Engineer: The target is retinol binding protein 7: MPADLSGTWNLVSSDNFEGYMLALGIDFATRKIAKLLKPQKVIEQNGDSFTIHTNSSLRNYLVKFKVGEEFDEDNKGLDNRKCKSLVTWDNDRLTCVQKGEKKNRGWTHWIEGDELHLEMFCEGQVCKQTFQRA

The starting binder is a nanobody, numbered sequentially along its chain: EVQLVESGGGLVQPGGSLRLSCTTSTSIFIPSIMGWYRQAPGKQRELVASITSDGIAVYADSMKGRFTISRDNARNTVFLEMNNLTTEDTAVYYCNAKFRESLRDGEEYWGQGTQVTVSS

This is the structural model for those sequences.
């Protein structure tokens, strides 16, 4: 059975966000600002269909997808790279592969207890974030 | 297109203060990030300070709390208040702006620079 990730989630910790941003080519001033932010993530899940908002002072990002169906992703407000992205379930972990210019790019979301966990990876860098329900 | 116009540079004594300002030419969009960089003779251009449209400011470690960045969004203007200046602060100071559509390195606008000279 797929996990239910739906809810409003507030960031409580972030590890190696700097390394992830460096791998994406984000400029120094922006990385310093971004490390101070505490984005809110709103996940709407209806069967295999997801809408994920990630909102902060620097950008508001919306992605919509259906699990198992490749989609075109435009990373506006981050690195602006276009990707062919595919989200699948790996047991109870929602895993995305973002194919494009950057190698080994993707993410994994999962629930542990009352926390939402996120790993974001790009070219050998892994950022781990933890969210709790708003 | 977008032009950035700096002002407020000049000659100042050691220990003195200067206030730089920079206005963007565009009237429609507020830059998401504005900032100041400097380049001293024989050195690479370096960040001095940056600030978001909602007021989150960051500074290069070397500024040691002597500089304050602020902005007036209604006038699309960013300011740099520089205090306790030393000869090491002599440089051309450049205004920088990034708009909401990209935060990636190399996707920004620059002014032509204003000279700051700290000399007795």
């Amino acid at each position: 059975m797929p996990a239910d990730l739906s809810g409003t989630w507030n960031l409580v910790s972030s590890d190696n966000f700097e390394g992830y941003m460096l791998a994406l080519g984000i400029d120094f001033a922006t990385r310093k600002i971004a490390k101070l932010l505490k984005p809110q993530k709103v996940i709407e899940q209806n069967g295999d269909s997801f809408t994920i908002h990630t909102n902060s002072s620097l950008r508001n990002y919306l992605v919509k997808f259906k699990v198992g169906e490749e989609f075109d992703e435009d990373n506006k407000g981050l690195d602006n790279r276009k990707c062919k992205s595919l989200v699948t379930w790996d047991n109870d972990r929602l895993t995305c592969v973002q194919k494009g210019e950057k190698k080994n790019r993707g993410w994994t979301h999962w629930i542990e207890g009352d926390e939402l966990h996120l790993e974001m990876f790009c070219e050998g860098q892994v950022c781990k974030q933890t969210f709790q329900r708003a | 297109e977008v032009q950035l116009v700096e002002s407020g540079g000049g000659l100042v004594q050691p220990g003195g203060s200067l206030r730089l300002s920079c206005t963007t030419s565009t009237s429609i969009f507020i830059p998401s990030i504005m900032g100041w960089y400097r380049q001293a003779p024989g050195k690479q251009r370096e960040l001095v300070a940056s600030i978001t449209s909602d007021g989150i400011a960051v500074y290069a470690d070397s500024m040691k709390g002597r500089f304050t960045i602020s902005r007036d969004n209604a006038r699309n203007t960013v300011f740099l208040e520089m205090n306790n200046l030393t000869t090491e602060d002599t440089a051309v100071y450049y205004c920088n702006a990034k708009f909401r559509e990209s935060l990636r390195d190399g996707e920004e606008y620059w002014g032509q620079g204003t000279q700051v000279t700290v000399s007795s």

Analyst: All structures and binding effects here are computed predictions, not laboratory measurements.

Engineer: In the binder's CDR3, E101 makes a backbone hydrogen bond to target N80. Would the E101R variant be predicted to bind less well than the starting template?

Analyst: No, about as well, so the template stays. Arginine only grazes target R59 and G77, while neighbouring binder residues rearrange their contacts. The charge here seems to matter little.

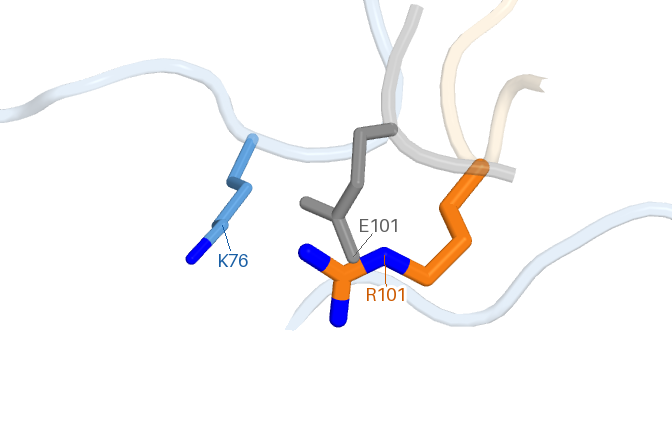
E101R near target K76, with the old side chain gray, the new one orange and target residues blue. Only one of the repeated predictions is pictured each time, with dashes for its possible hydrogen bonds; the discussion ignores those that don't recur across predictions.

Engineer: Next door, binder R100 brushes target N60 and G77. How would predicted binding shift with R100L?

Analyst: It would probably strengthen, and this becomes the template. Leucine packs against target L58, binder S102 gains contact with target G77 and L78, and binder L103 trades target G77 for I26. A nonpolar side chain likely suits L58 better than a charged one.

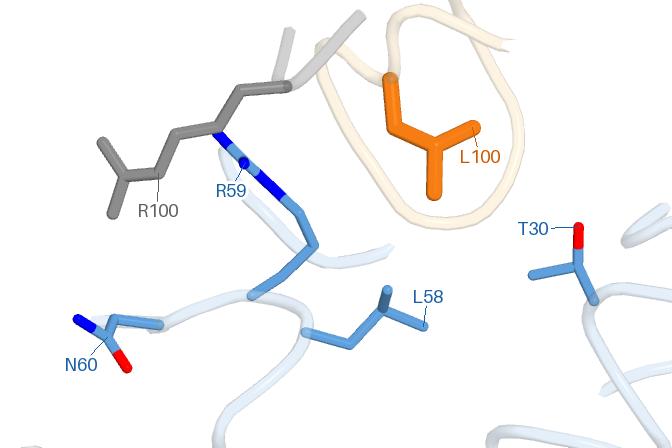
R100L with target T30, L58, R59 and N60.

Engineer: Binder E101 now lies lightly against target R59, G77 and N80. What verdict would you give E101W?

Analyst: Unfavourable; predicted binding goes down. Tryptophan rests on target L58, R59 and N60, but the binder shifts position. Its I56 loses target L36, and its S102 loses G77 and L78. Since arginine was tolerated, the trouble may be the broad, rigid ring.

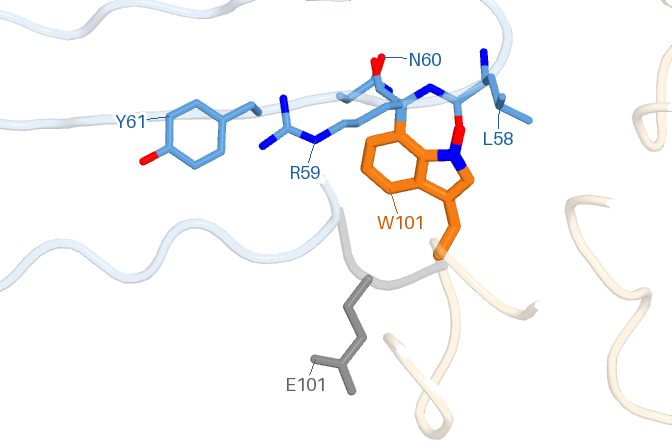
E101W with target L58, R59, N60 and Y61, the old binder overlaid on the new pose.

Engineer: In CDR2, binder T52 sits against target I33. Is T52I favourable or unfavourable?

Analyst: Favourable in the predictions, so it joins R100L in the template. Isoleucine keeps that contact, and the binder's own I33 picks up target T30. Isoleucine is branched like threonine but has no hydroxyl, which plausibly makes it a better match for a hydrophobic partner.

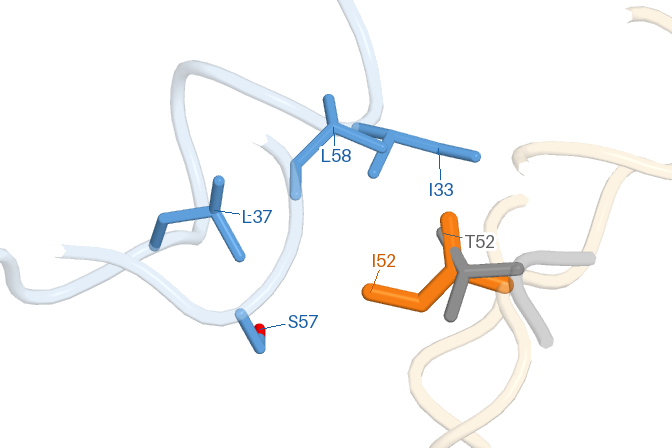
T52I with target I33, L37, S57 and L58.

Engineer: Binder E108, in CDR3, has no lasting contact with the target. If we swap in E108D, does the modelled binder hold on any differently?

Analyst: Not really, and the template stays. Aspartate makes no stable contact either, though the binder's framework L47 loses target A29. Shortening an acid that is not engaged apparently costs little.

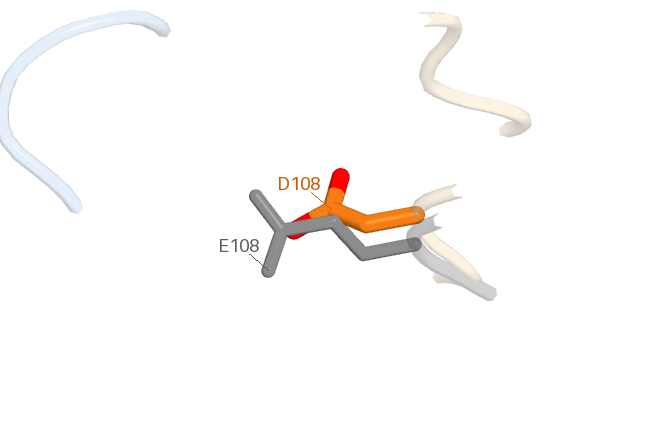
E108D, with no target residue near enough to draw.

Engineer: Binder L100 leans on target L58. Would the L100T variant be expected to bind less well than the template?

Analyst: Yes, less well. Threonine hydrogen-bonds to the backbone of L58 instead of packing against it, and binder I33 loses target T30. The new bond probably cannot repay the lost hydrophobic contact, especially as a polar group must give up water to form it.

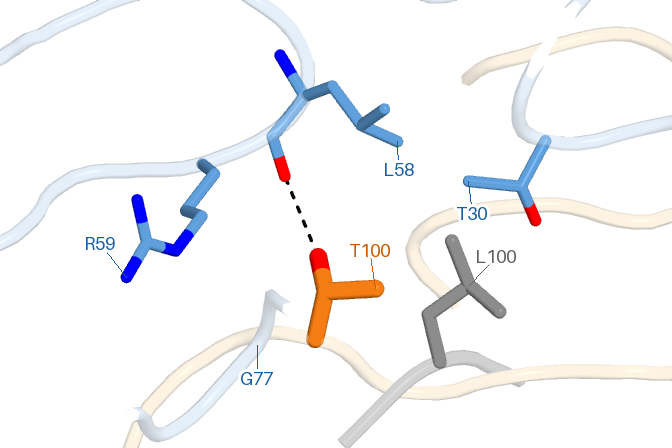
L100T with target T30, L58, R59 and G77.

Engineer: Binder S50, in CDR2, just reaches target A29 and I33. How would predicted binding shift with S50D?

Analyst: It would likely weaken a great deal. Aspartate presses on target I33, while binder I33 loses target T30 and L58, and binder L47 loses target F28. I infer that a charge is costly to bury against this nonpolar surface and unsettles the packing around it.

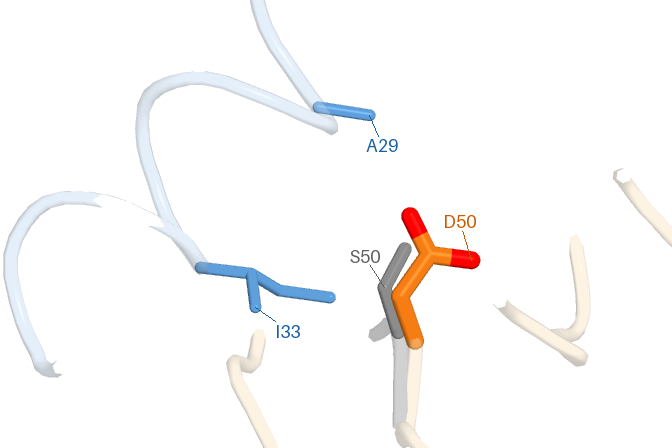
S50D with target A29 and I33.

Engineer: Its neighbour, binder I51, only skims target I33. What is your verdict on I51L?

Analyst: Strongly unfavourable; predicted binding drops sharply. Leucine has no persistent target contact, but losing so faint a touch hardly explains the drop. This position usually points into a nanobody's core, so different branching might disturb the support for CDR2.

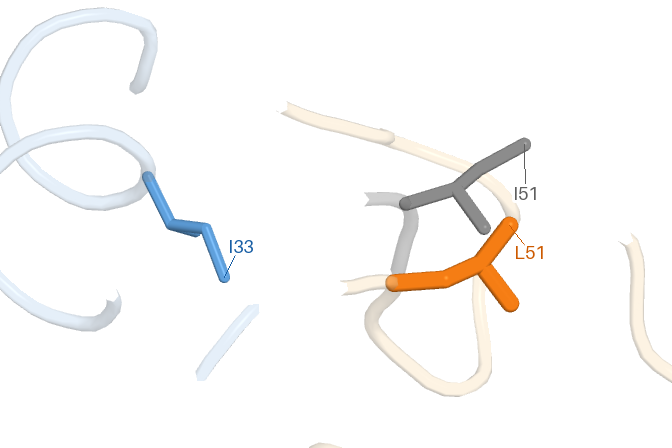
I51L with target I33.

Engineer: Binder V58, also in CDR2, lies against K32, I33 and L36 on a target helix. Is V58I favourable or unfavourable?

Analyst: Neither; it looks neutral in the predictions, so valine stays. Isoleucine keeps target K32 and I33 but loses L36. Either branched hydrophobe seems adequate, and the extra carbon brings no evident gain.

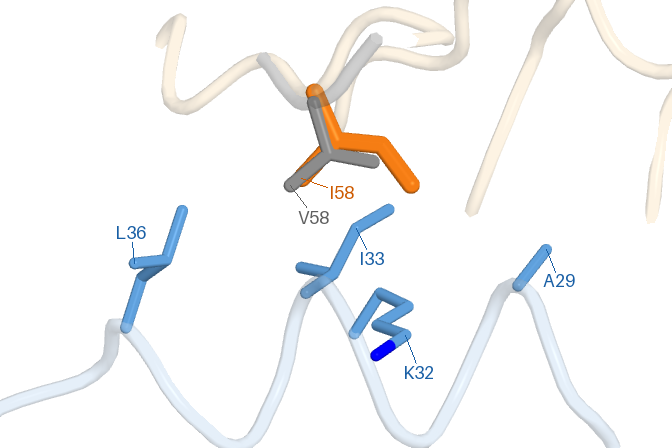
V58I with target A29, K32, I33 and L36.

Engineer: In CDR3, binder R104 packs against target G25, D79 and R81, close to R81's like charge, and hydrogen-bonds to the backbone of L78 and D79. With R104L, does the modelled binder hold on differently?

Analyst: Yes, it loses much of its predicted hold. Leucine contacts target G25, I26 and D79, but both hydrogen bonds go, and binder I33 loses target T30. Any relief from charge repulsion appears outweighed. Leucine may sit badly beside this largely polar stretch, though the contacts don't settle the cause.

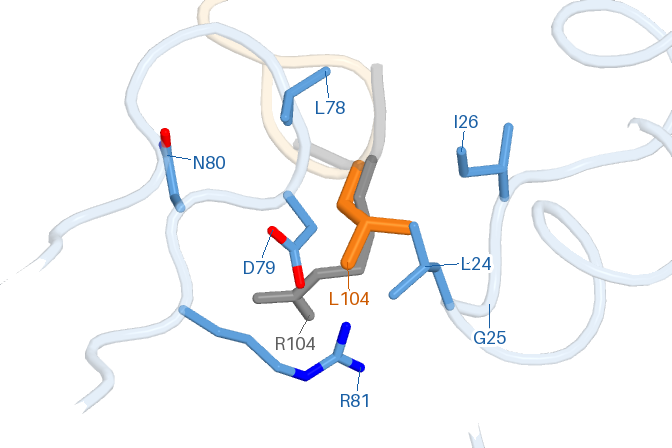
R104L with target L24, G25, I26 and L78 through R81.

Engineer: Binder L103 touches target I26, T30, L58, R59 and L78, with backbone hydrogen bonds to G77 and L78. Would the L103I variant be expected to bind less well?

Analyst: No, about as well, and leucine stays. Yet isoleucine keeps no consistent contact with the target. The contacts don't explain that tolerance; perhaps this part of CDR3 can lie in several ways and contributes less than it appears to.

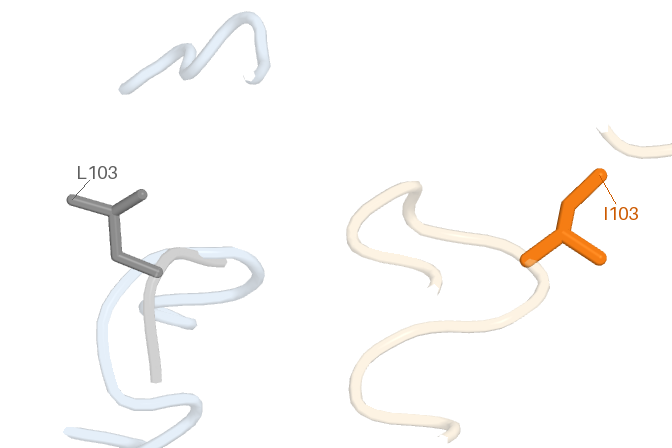
L103I, with the old binder overlaid on the new pose and no target residue near enough to draw.

Engineer: Back in CDR2, binder I52 rests on target I33. How would predicted binding shift with I52E?

Analyst: It would likely weaken severely. The variant cannot be placed on the target with confidence, so I can't describe its contacts. Isoleucine ahead of threonine, with glutamate far behind, suggests that this position needs a nonpolar side chain.

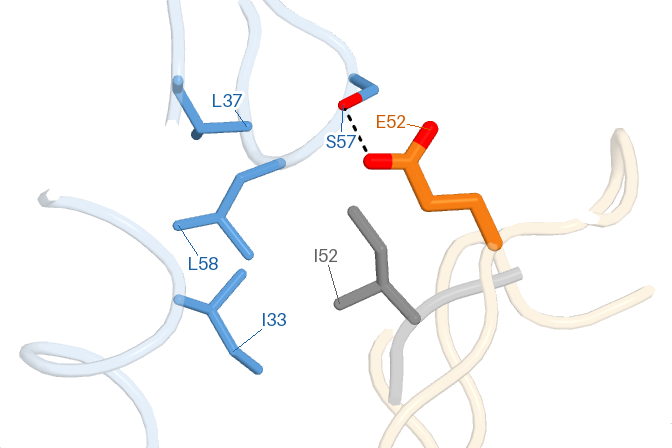
I52E with target I33, L37, S57 and L58.

Engineer: The binder's own I33, in CDR1, nestles against target T30, I33 and L58. What verdict would you give I33F?

Analyst: Unfavourable; predicted binding falls. Phenylalanine touches the same residues, so the contacts alone give no reason. Its larger, flat ring may fit the space less well, in which case shape matters as well as hydrophobicity.

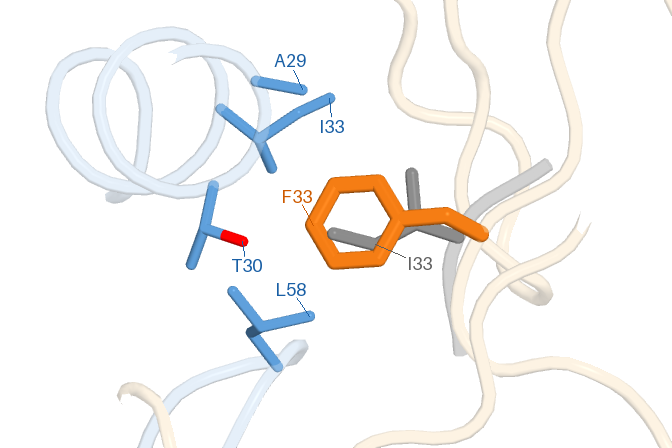
Binder I33F with target A29, T30, I33 and L58.

Engineer: Binder R104 still has its packing on target G25, D79 and R81 and its bonds to the L78 and D79 backbone. Is R104G favourable or unfavourable?

Analyst: Neither; predicted binding is about level, and arginine stays. Glycine has no regular target contact, so arginine's interactions seem dispensable. The penalty for R104L therefore probably comes from something leucine imposes, such as an awkward loop arrangement, rather than from losing arginine.

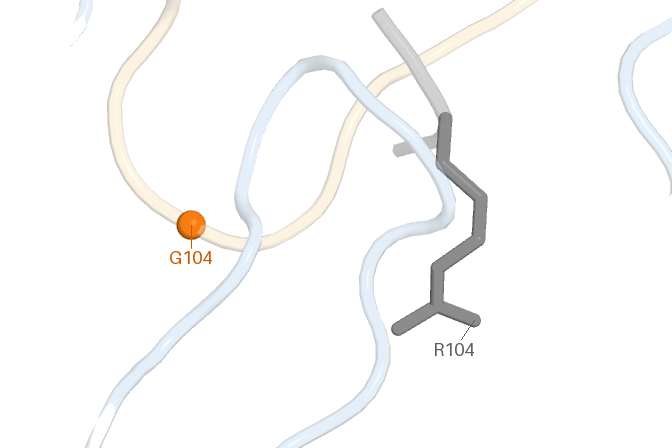
R104G, with the old binder overlaid on the new pose and no target residue near enough to draw.

Engineer: Binder D105, in CDR3, makes only glancing contact with target D79 and N80. If we swap in D105L, does the modelled binder hold on differently?

Analyst: Yes, it is predicted to hold on better, and this becomes the template. Leucine merely brushes target K76, so direct packing hardly accounts for the gain. Removing an acid near target D79 may ease repulsion, or the loop may settle differently.

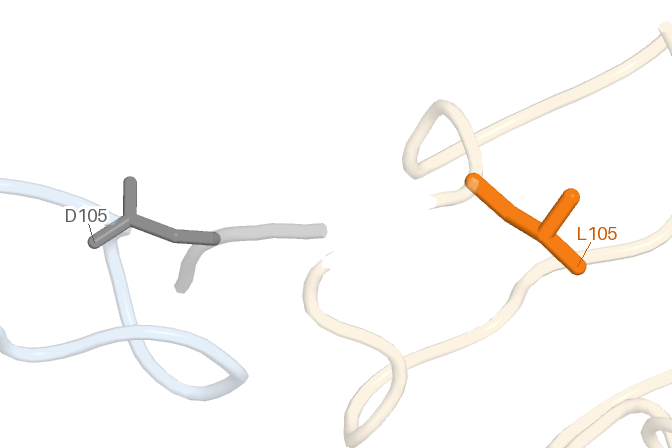
D105L, with the old binder overlaid on the new pose and no target residue near enough to draw.

Engineer: Binder S102, in the same loop, now lightly touches target K76. Would the S102A variant be expected to bind less well?

Analyst: Yes, less well, so serine stays. Alanine makes no sustained contact, and binder E101 loses its hydrogen bond to the backbone of target N60. The serine hydroxyl may help hold the loop in shape for that bond.

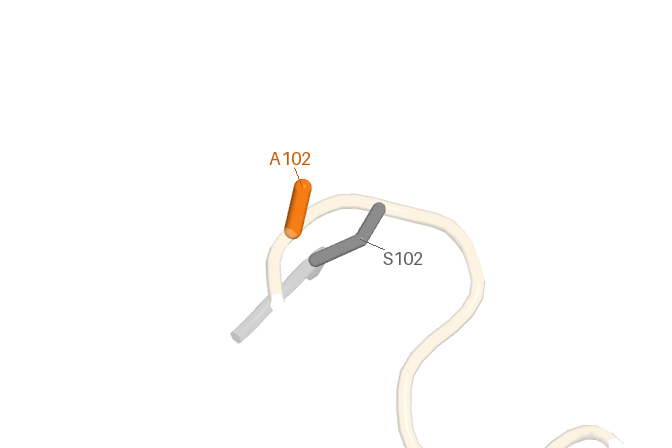
S102A, with no target residue near enough to draw.

Engineer: Which design comes out best overall?

Analyst: The one carrying T52I, R100L and D105L: EVQLVESGGGLVQPGGSLRLSCTTSTSIFIPSIMGWYRQAPGKQRELVASIISDGIAVYADSMKGRFTISRDNARNTVFLEMNNLTTEDTAVYYCNAKFLESLRLGEEYWGQGTQVTVSS

It is predicted to bind far better than the starting nanobody, with moderate confidence in the modelled interface.

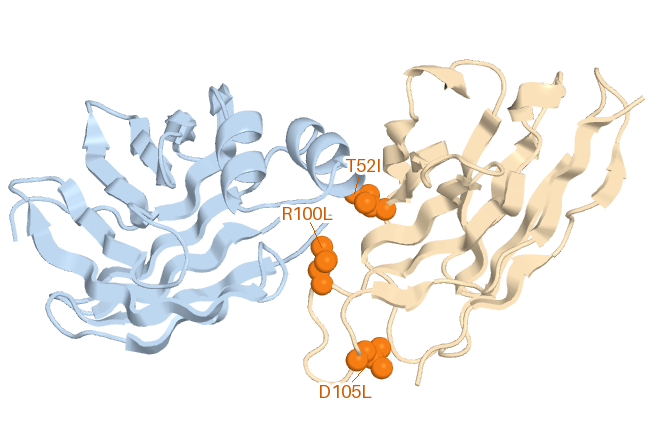
The final complex, with the target pale blue, the binder pale orange and the changed side chains as orange spheres.

Engineer: What does this target want from a binder?

Analyst: The predictions favour aliphatic side chains over the target's F28 to I33 helical stretch and its L58 loop. Binder I33 covers target T30, I33 and L58, binder I52 meets target I33 and S57, and binder L100 meets L58 and G77. Binder L47 adds contact with F28 and A29, and valine or isoleucine at binder position 58 covers target K32 and I33.

Polar contacts surround that patch. Binder D54 hydrogen-bonds to target S57, and binder E101 to the N60 backbone. Binder K98 forms a salt bridge with target D27, and binder E107 pairs with K76 and bonds to N80. Of those binder positions only 101 is varied, so the others' importance is uncertain.

The predictions also favour keeping binder I51 and S102 and having leucine rather than aspartate at 105, although all three make little direct contact. They argue against acids at binder positions 50 and 52, threonine at 100, aromatic rings at 33 and 101, and leucine at 104.